# Fitting a minibinder to a NigD-like beta sandwich

Let's begin with the surface our binder covered: a stretch of strands and loops on a NigD-like C-terminal beta sandwich domain-containing protein from Bacteroidales. It offered a hydrophobic patch, exposed backbone for hydrogen bonding, and neighboring tyrosines with arginines nearby.

The target sequence: MLTDGGESVVFEAPWTASWATKADSVYRALVYYDVSTNRYLSSAPVIVTPPARLSPGITVPTDPLTIESTWVSGGFFNIAFAVKAGRTDSVGIVRKMGLIFDNHASARGSRRTVDIRIFHAQNGIPEYYTVRGYMSMPLANAWQGAVIRLRANTYEGEKTYVSQVPVSPSHASSAPVGFLFRHHNCP

The starting minibinder, 90 residues long: MDLDFLDFPGPDIPPLDPDGTIEVVYPLVKKMTPEQRRDHREILVEAAAKYGADFVITGPKSEENAPAIRSLVEALKAAGAKSVRVSSAQ

Predicted complex (target, then binder):
């Protein structure tokens, strides 16, 4: 398994993930493991999505969500988010999410800022329990050294989350998909 | 809409967090039908029996909710929850 830092990790024992259903496929995932023993603990899939550009006059749903963290690694801007979910027996009801370029761009000449909005449509799905998800936006080479500003409507109102894109070029797009590691050093 | 969307299908049962916690959202009881209240309880009791997890219940503080939340706490403990905590946070 290859990390976003380019390290190769071999786990102590074989493991499987129920969400990884395609044989011989490569996945981007958040993997939690014990770094002292290389013991696998858990994992979650990461949804890779580029931002879309809106046509003028098009709006997106902004139902609230939680942004738990944002960071840059592996040639991606990464988002850990949470939403409220529940059982739905209604056919065709699907939660919709995505990233768009935010038309509220910085002042002219500021090519050092990439403004992104995350959008969310709850679509009548019940809010009975918390579900966590992860999303990665591929970084364009033109964004080296830029500041990413993510706008999100949260349960506490509109918020902006900021991350710095490193200056050095990334080769993550030509290598196996990197994996993020959340280690267990939480006291 | 004309955008490429991500379909993010949530699980049909409460997921277990890596630390062994299940986070419950309890809506205002007056905004639920009796069937929704039953379904909500049944799914959570099933998760307690399956995982034996630590439960955290969040939701709006309301005198109308207190009896229902108290009843849910008892049901989760009886079903096998390791602990059940009620938080006033949203």
């Amino acid at each position: 398994m290859l990390t976003d830092g380019g390290e190769s990790v071999v786990f102590e024992a074989p493991w499987t993930a129920s969400w990884a259903t395609k044989a011989d496929s490569v996945y981007r995932a958040l993997v939690y493991y014990d770094v002292s023993t290389n013991r696998y603990l858990s994992s979650a899939p990461v949804i890779v999505t580029p931002p879309a550009r809106l046509s003028p006059g098009i709006t997106v749903p902004t139902d609230p969500l939680t942004i738990e963290s944002t960071w840059v690694s592996g040639g991606f801007f990464n988002i850990a988010f949470a939403v409220k979910a529940g059982r739905t027996d209604s056919v065709g009801i699907v939660r919709k999410m995505g990233l768009i370029f935010d038309n509220h761009a910085s002042a002219r000449g500021s090519r050092r800022t990439v403004d992104i909005r995350i959008f969310h449509a709850q679509n009548g799905i019940p809010e009975y329990y918390t579900v966590r998800g992860y999303m990665s936006m591929p970084l364009a080479n033109a964004w080296q050294g830029a500041v990413i500003r993510l706008r999100a409507n949260t349960y506490e109102g509109e918020k902006t989350y900021v991350s710095q894109v490193p200056v050095s070029p990334s080769h993550a797009s030509s290598a196996p998909v990197g994996f993020l590691f959340r280690h267990h050093n939480c006291p | 809409m004309d955008l490429d969307f991500l379909d993010f299908p949530g699980p049909d049962i409460p997921p277990l967090d890596p630390d062994g916690t299940i986070e419950v959202v309890y809506p205002l009881v007056k905004k639920m039908t009796p069937e929704q209240r039953r379904d909500h309880r049944e799914i959570l009791v099933e998760a307690a029996a399956k995982y034996g997890a630590d439960f955290v219940i969040t939701g709006p503080k309301s005198e109308e909710n207190a009896p229902a939340i108290r009843s849910l706490v008892e049901a989760l403990k009886a079903a096998g929850a390791k602990s059940v905590r009620v938080s006033s946070a949203q």

Every structure and change in binding I'll describe came from computation, not measurement.

The binder's long N-terminal loop crossed the hydrophobic patch, setting its Phe8 among the target's Phe81, Val83 and Met97. A proline-rich stretch then ran past target Tyr129, while the binder's first strand paired with the backbone of target Tyr128 and Thr130. Its first helix rested against the target's tyrosines and Arg87. Each candidate added one mutation to the best design so far and was compared with it.

## 1. P18L

The predicted effect of P18L was strongly negative. Pro18, in the binder's long loop, had only grazed target Ser42, yet with leucine the binder could not be placed reliably. So faint a contact explained little, though proline's ring may have helped shape the loop.

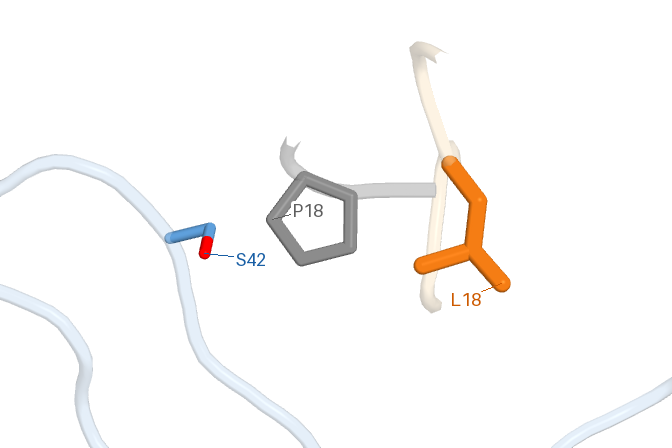
P18L near target Ser42, overlaid on the earlier pose, with the old side chain gray, the new one orange and the target blue. Dashes in these pictures mark polar contacts in a single prediction; the text counts only contacts that most of the models share.

## 2. Q36K

Q36K made essentially no difference to the prediction and was not kept. From the binder's first helix, glutamine and lysine alike just brushed target Tyr128, and the added charge found no evident partner.

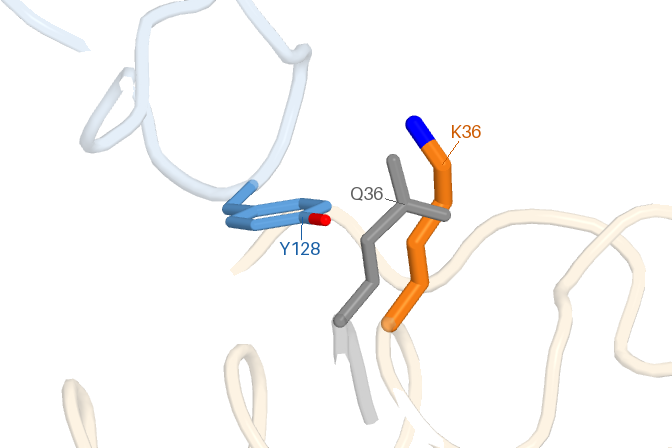
Q36K beside target Tyr128.

## 3. P27M

The calculation heavily disfavored P27M. Pro27, in the loop after the binder's first strand, had made only glancing contact with target Glu127. Methionine left the binding arrangement uncertain, so again I suspect the proline mattered for backbone shape.

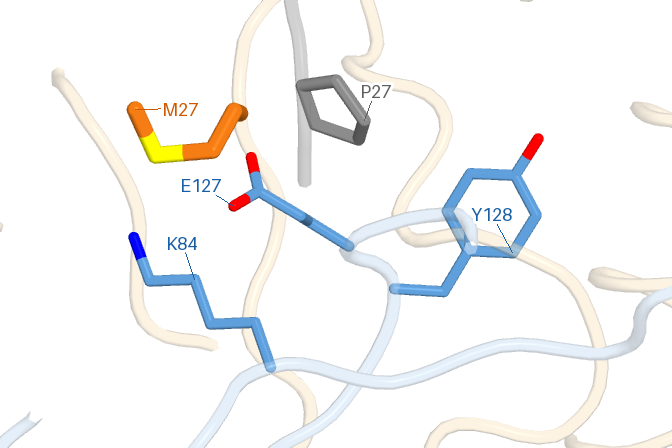
P27M overlaid on the earlier pose, with target Lys84, Glu127 and Tyr128.

## 4. D12V

With D12V, the predicted effect was negative. The binder's Asp12 had skimmed target Arg87 and Tyr129 from the long loop, and valine yielded no dependable model of the complex. A branched hydrophobic residue may have suited the loop poorly, but the contacts could not settle that.

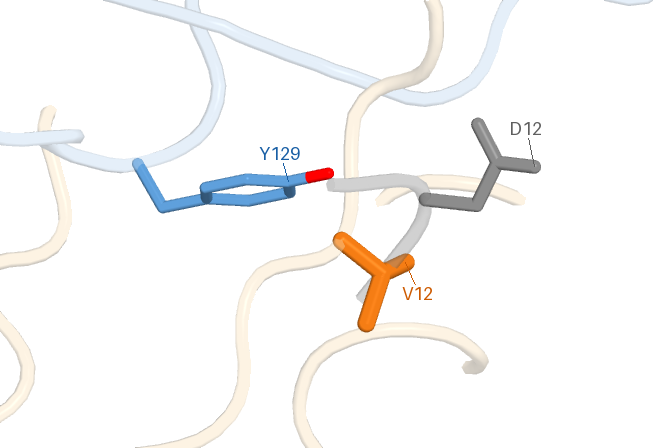
D12V superimposed on the earlier pose, near target Tyr129.

## 5. V24M

V24M came out neutral, so the starting design remained the best design so far. In the binder's first strand, either side chain only lightly touched target Tyr128 and Tyr129. Binder Asp39 gained packing against target Tyr128, and binder His40 a hydrogen bond to its backbone, without a net predicted benefit.

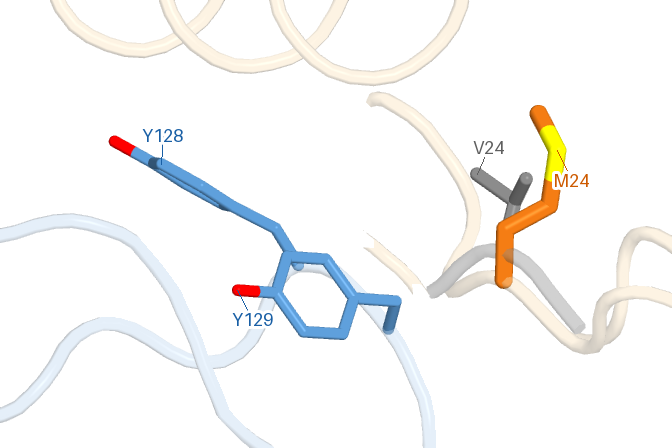
V24M alongside target Tyr128 and Tyr129.

## 6. D17N

D17N was favored by the calculation and carried forward. In the binder's long loop, Asp17 had formed a salt bridge with target Arg132, and asparagine made a hydrogen bond instead. Why would giving up a charge pair help? Binder Glu23 already paired with that arginine, so perhaps a neutral amide eased the crowding of negative charges.

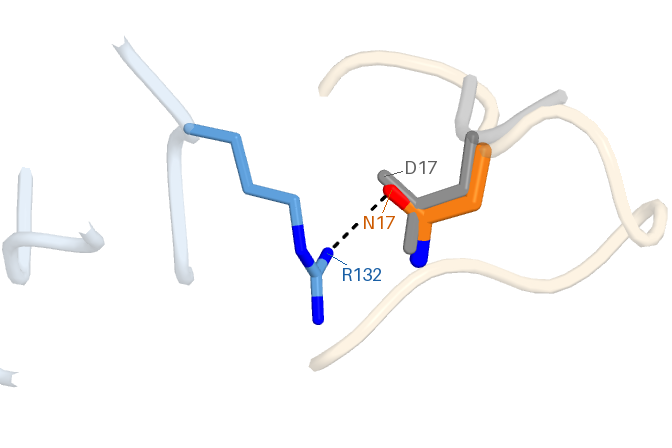
D17N next to target Arg132.

## 7. L6K

L6K had a positive predicted effect and joined D17N in the best design so far. Near the start of the binder's loop, leucine had rested against target Ile47 and Met97. Lysine lay against target Ile47 and Thr49, preserving the backbone hydrogen bond to Met97.

Think of lysine as a greasy stalk with a charged tip, plausibly suited to the edge of a hydrophobic patch. Shifts elsewhere may also have counted: binder Pro9 met target Val94, and binder His40 bonded to the backbone of target Tyr128, while binder Pro27 lost its packing against that tyrosine.

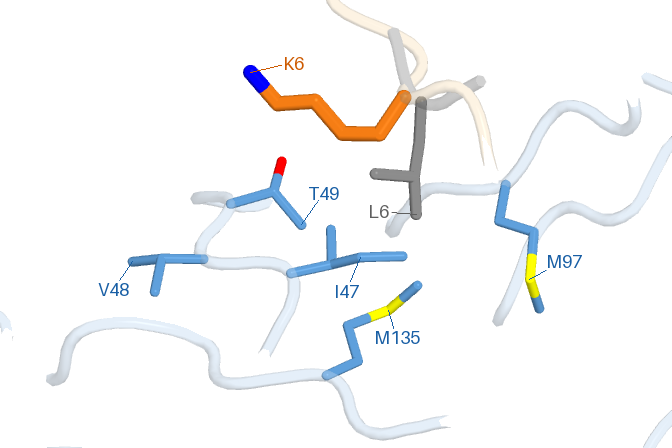
L6K among target Ile47, Thr49 and Met97.

## 8. P14V

The calculation disfavored P14V. Both residues leaned on target Tyr129 from the binder's loop, but contacts shifted further along it. Among other changes, binder Pro9 left target Val94, and binder Asp12 lost its backbone hydrogen bond to target Arg87. Proline's stiffness may have kept those neighbors aligned.

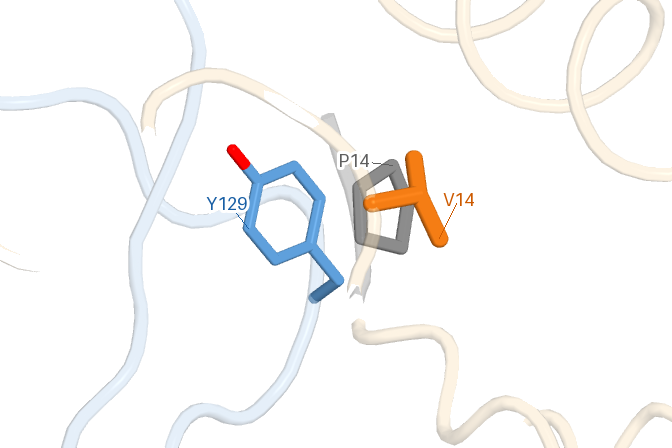
P14V against target Tyr129.

## 9. P15N

For P15N, the predicted effect was large and negative. The binder's Pro15 had nestled against target Tyr129 and Val131, whereas asparagine contacted target Arg132 and hydrogen-bonded to its backbone.

Some contacts appeared elsewhere, but binder Phe8 lost target Val131, and binder Pro11 and Asp12 lost their backbone hydrogen bonds to the target. My reading is that this proline both filled a hydrophobic spot and organized the loop.

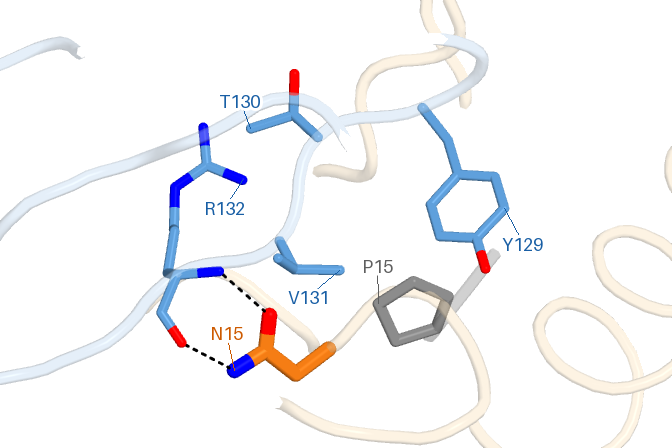
P15N with target Tyr129, Val131 and Arg132.

## 10. K6T

K6T left the prediction about level, and lysine stayed. Threonine retained the packing against target Ile47 and the backbone bond to target Met97, though not the contact with Thr49. Lysine's charge and length therefore seemed dispensable. What both residues offered over leucine may have been polarity combined with modest packing.

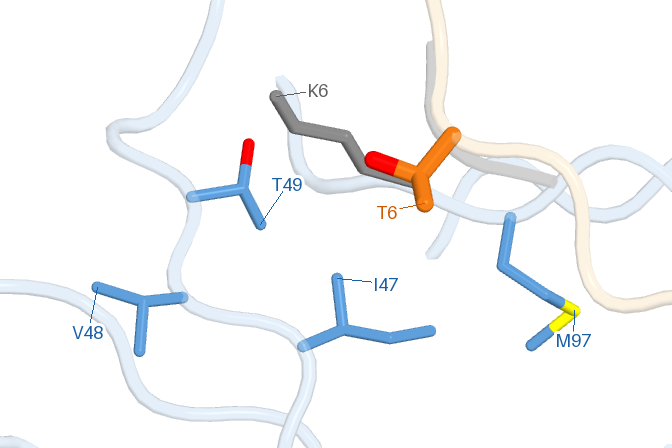
K6T near target Ile47, Thr49 and Met97.

## 11. P14L

P14L was strongly disfavored by the calculation. Where the binder's proline had sat against target Tyr129, leucine gave no trustworthy placement of the binder. Taken with the valine result, this suggested that hydrophobicity could not substitute for proline's backbone constraint.

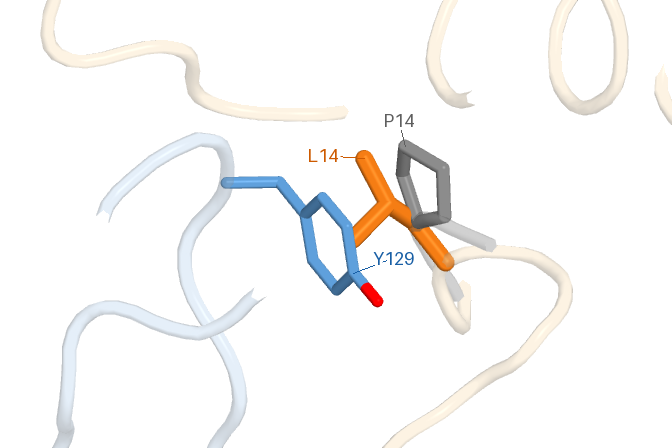
P14L laid over the earlier pose, beside target Tyr129.

## 12. D12W

D12W had a sharply negative predicted effect. By now, the binder's Asp12 lay against target Arg87 and hydrogen-bonded to it through its own backbone. Tryptophan spread across target Gly86, Arg87 and Thr88, and the backbone bond switched to target Tyr129. Binder His40 also lost its bond to target Tyr128.

Notice that broader contact did not help. As with valine, replacing a small charged residue with a hydrophobic one may have unsettled the loop beside the arginine.

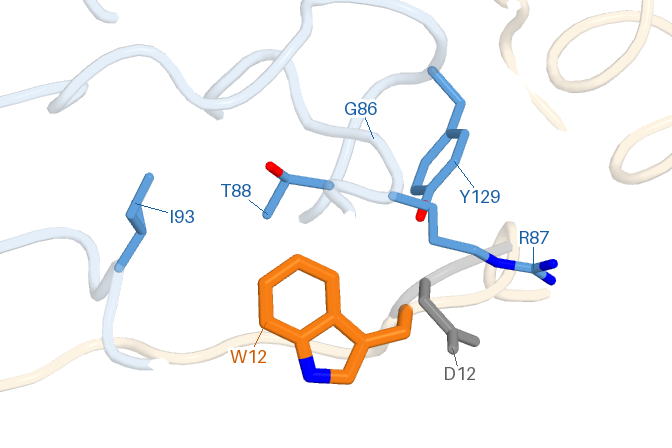
D12W with target Gly86, Arg87, Thr88 and Tyr129.

## 13. F8I

The calculation was largely indifferent to F8I, which was not kept. The binder's Phe8 had reached widely across the hydrophobic patch. Isoleucine gave up target Phe81, Val83, Val131 and Gly133, but retained Ile47, Arg95 and Met97, including the backbone bond to Arg95. A smaller hydrophobic residue apparently sufficed, though the contacts did not explain why the losses cost so little.

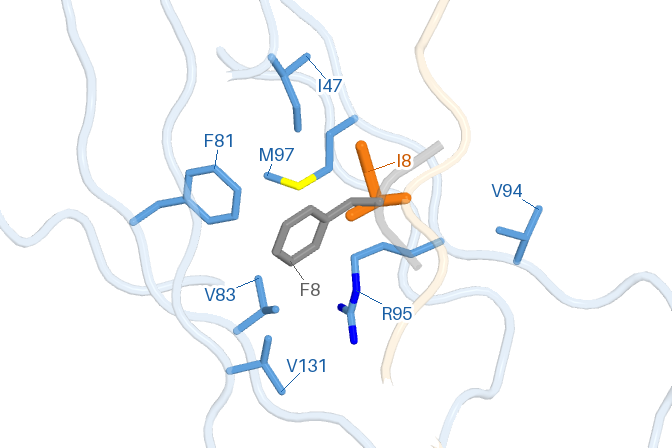
F8I amid target Ile47, Phe81, Val83, Arg95 and Met97.

## 14. V25Q

V25Q produced no clear predicted change, and valine stayed. In the binder's first strand, glutamine traded packing against target Glu127 and Tyr128 for hydrogen bonds to target Thr130 and the Tyr129 backbone, while binder His40 lost its bond to target Tyr128. The strand's backbone pairing with Tyr128 survived, and perhaps mattered more than the side chain.

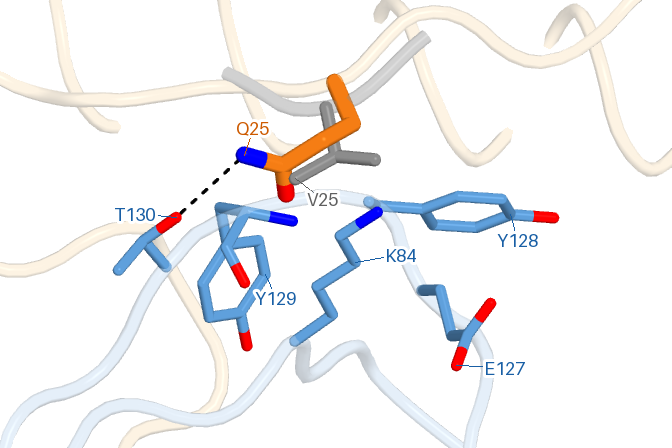
V25Q alongside target Lys84, Tyr128, Tyr129 and Thr130.

## 15. L44H

The predicted effect of L44H was positive, making this candidate the best design so far. From the binder's first helix, leucine had scarcely reached target Tyr128. Histidine settled against it and hydrogen-bonded to its backbone, a role that binder His40 gave up. Binder Pro27 also regained contact with that tyrosine. A ring able both to pack and to hydrogen-bond probably suited this aromatic spot with its exposed backbone.

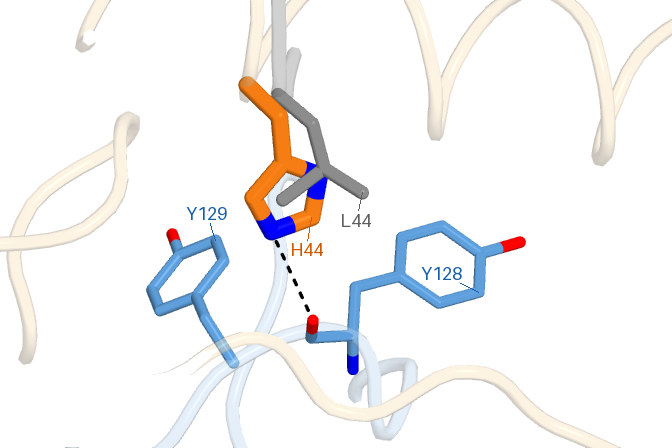
L44H beside target Tyr128 and Tyr129.

## 16. F5D

F5D was neither favored nor disfavored by the calculation, and was not kept. Near the binder's N-terminus, Phe5 had covered target Val60, Met97, Gly98, Ile100 and Phe119. Aspartate touched target Lys96 and Phe119, while binder Leu3 gained contact with Phe119. That rearrangement, along with the nearby positive lysine, may have offset the missing ring.

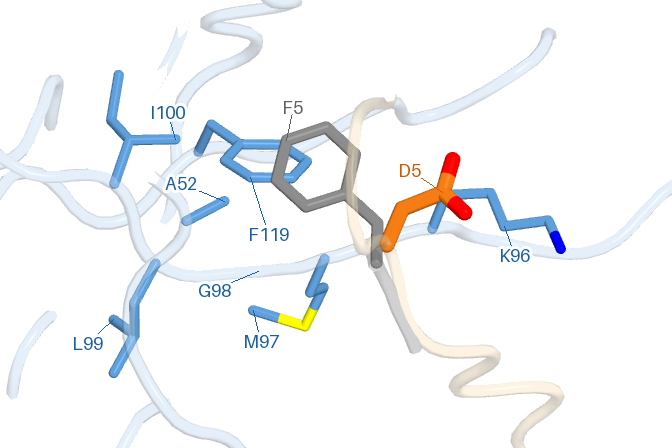
F5D with target Lys96, Met97, Ile100 and Phe119.

## The resulting design and its lessons

The best design overall was candidate 15, carrying L6K, D17N and L44H. The calculation favored it over the start by a wide margin.

Its sequence: MDLDFKDFPGPDIPPLNPDGTIEVVYPLVKKMTPEQRRDHREIHVEAAAKYGADFVITGPKSEENAPAIRSLVEALKAAGAKSVRVSSAQ

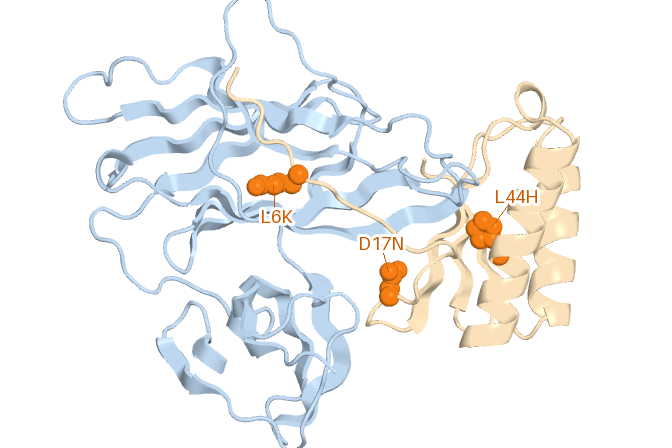
The whole final complex, with the target pale blue, the binder pale orange and the L6K, D17N and L44H side chains as orange spheres.

So what did this target want? The predictions favored an interface built on backbone pairing, with binder positions 6, 8, 23 and 25 meeting target Met97, Arg95, Thr130 and Tyr128, respectively. The side chains had some latitude: phenylalanine or isoleucine at 8 in the hydrophobic patch, valine or glutamine at 25, and lysine or threonine in preference to leucine at 6. Position 5 did not need its aromatic ring.

Beside target Tyr128, the predictions favored histidine at binder position 44, offering both packing and a hydrogen bond. They also preferred asparagine to aspartate at 17, although its bond to target Arg132 was no longer evident in the final model. Binder Asp7, Glu23 and Glu46 formed salt bridges with target Lys96, Arg132 and Arg87, respectively, but their importance went untested.

Above all, the predictions favored leaving the binder's loop framework intact. They argued against hydrophobic replacements for Asp12, and against replacing the prolines at 14, 15, 18 and 27, even those that had seemed hardly to touch the target.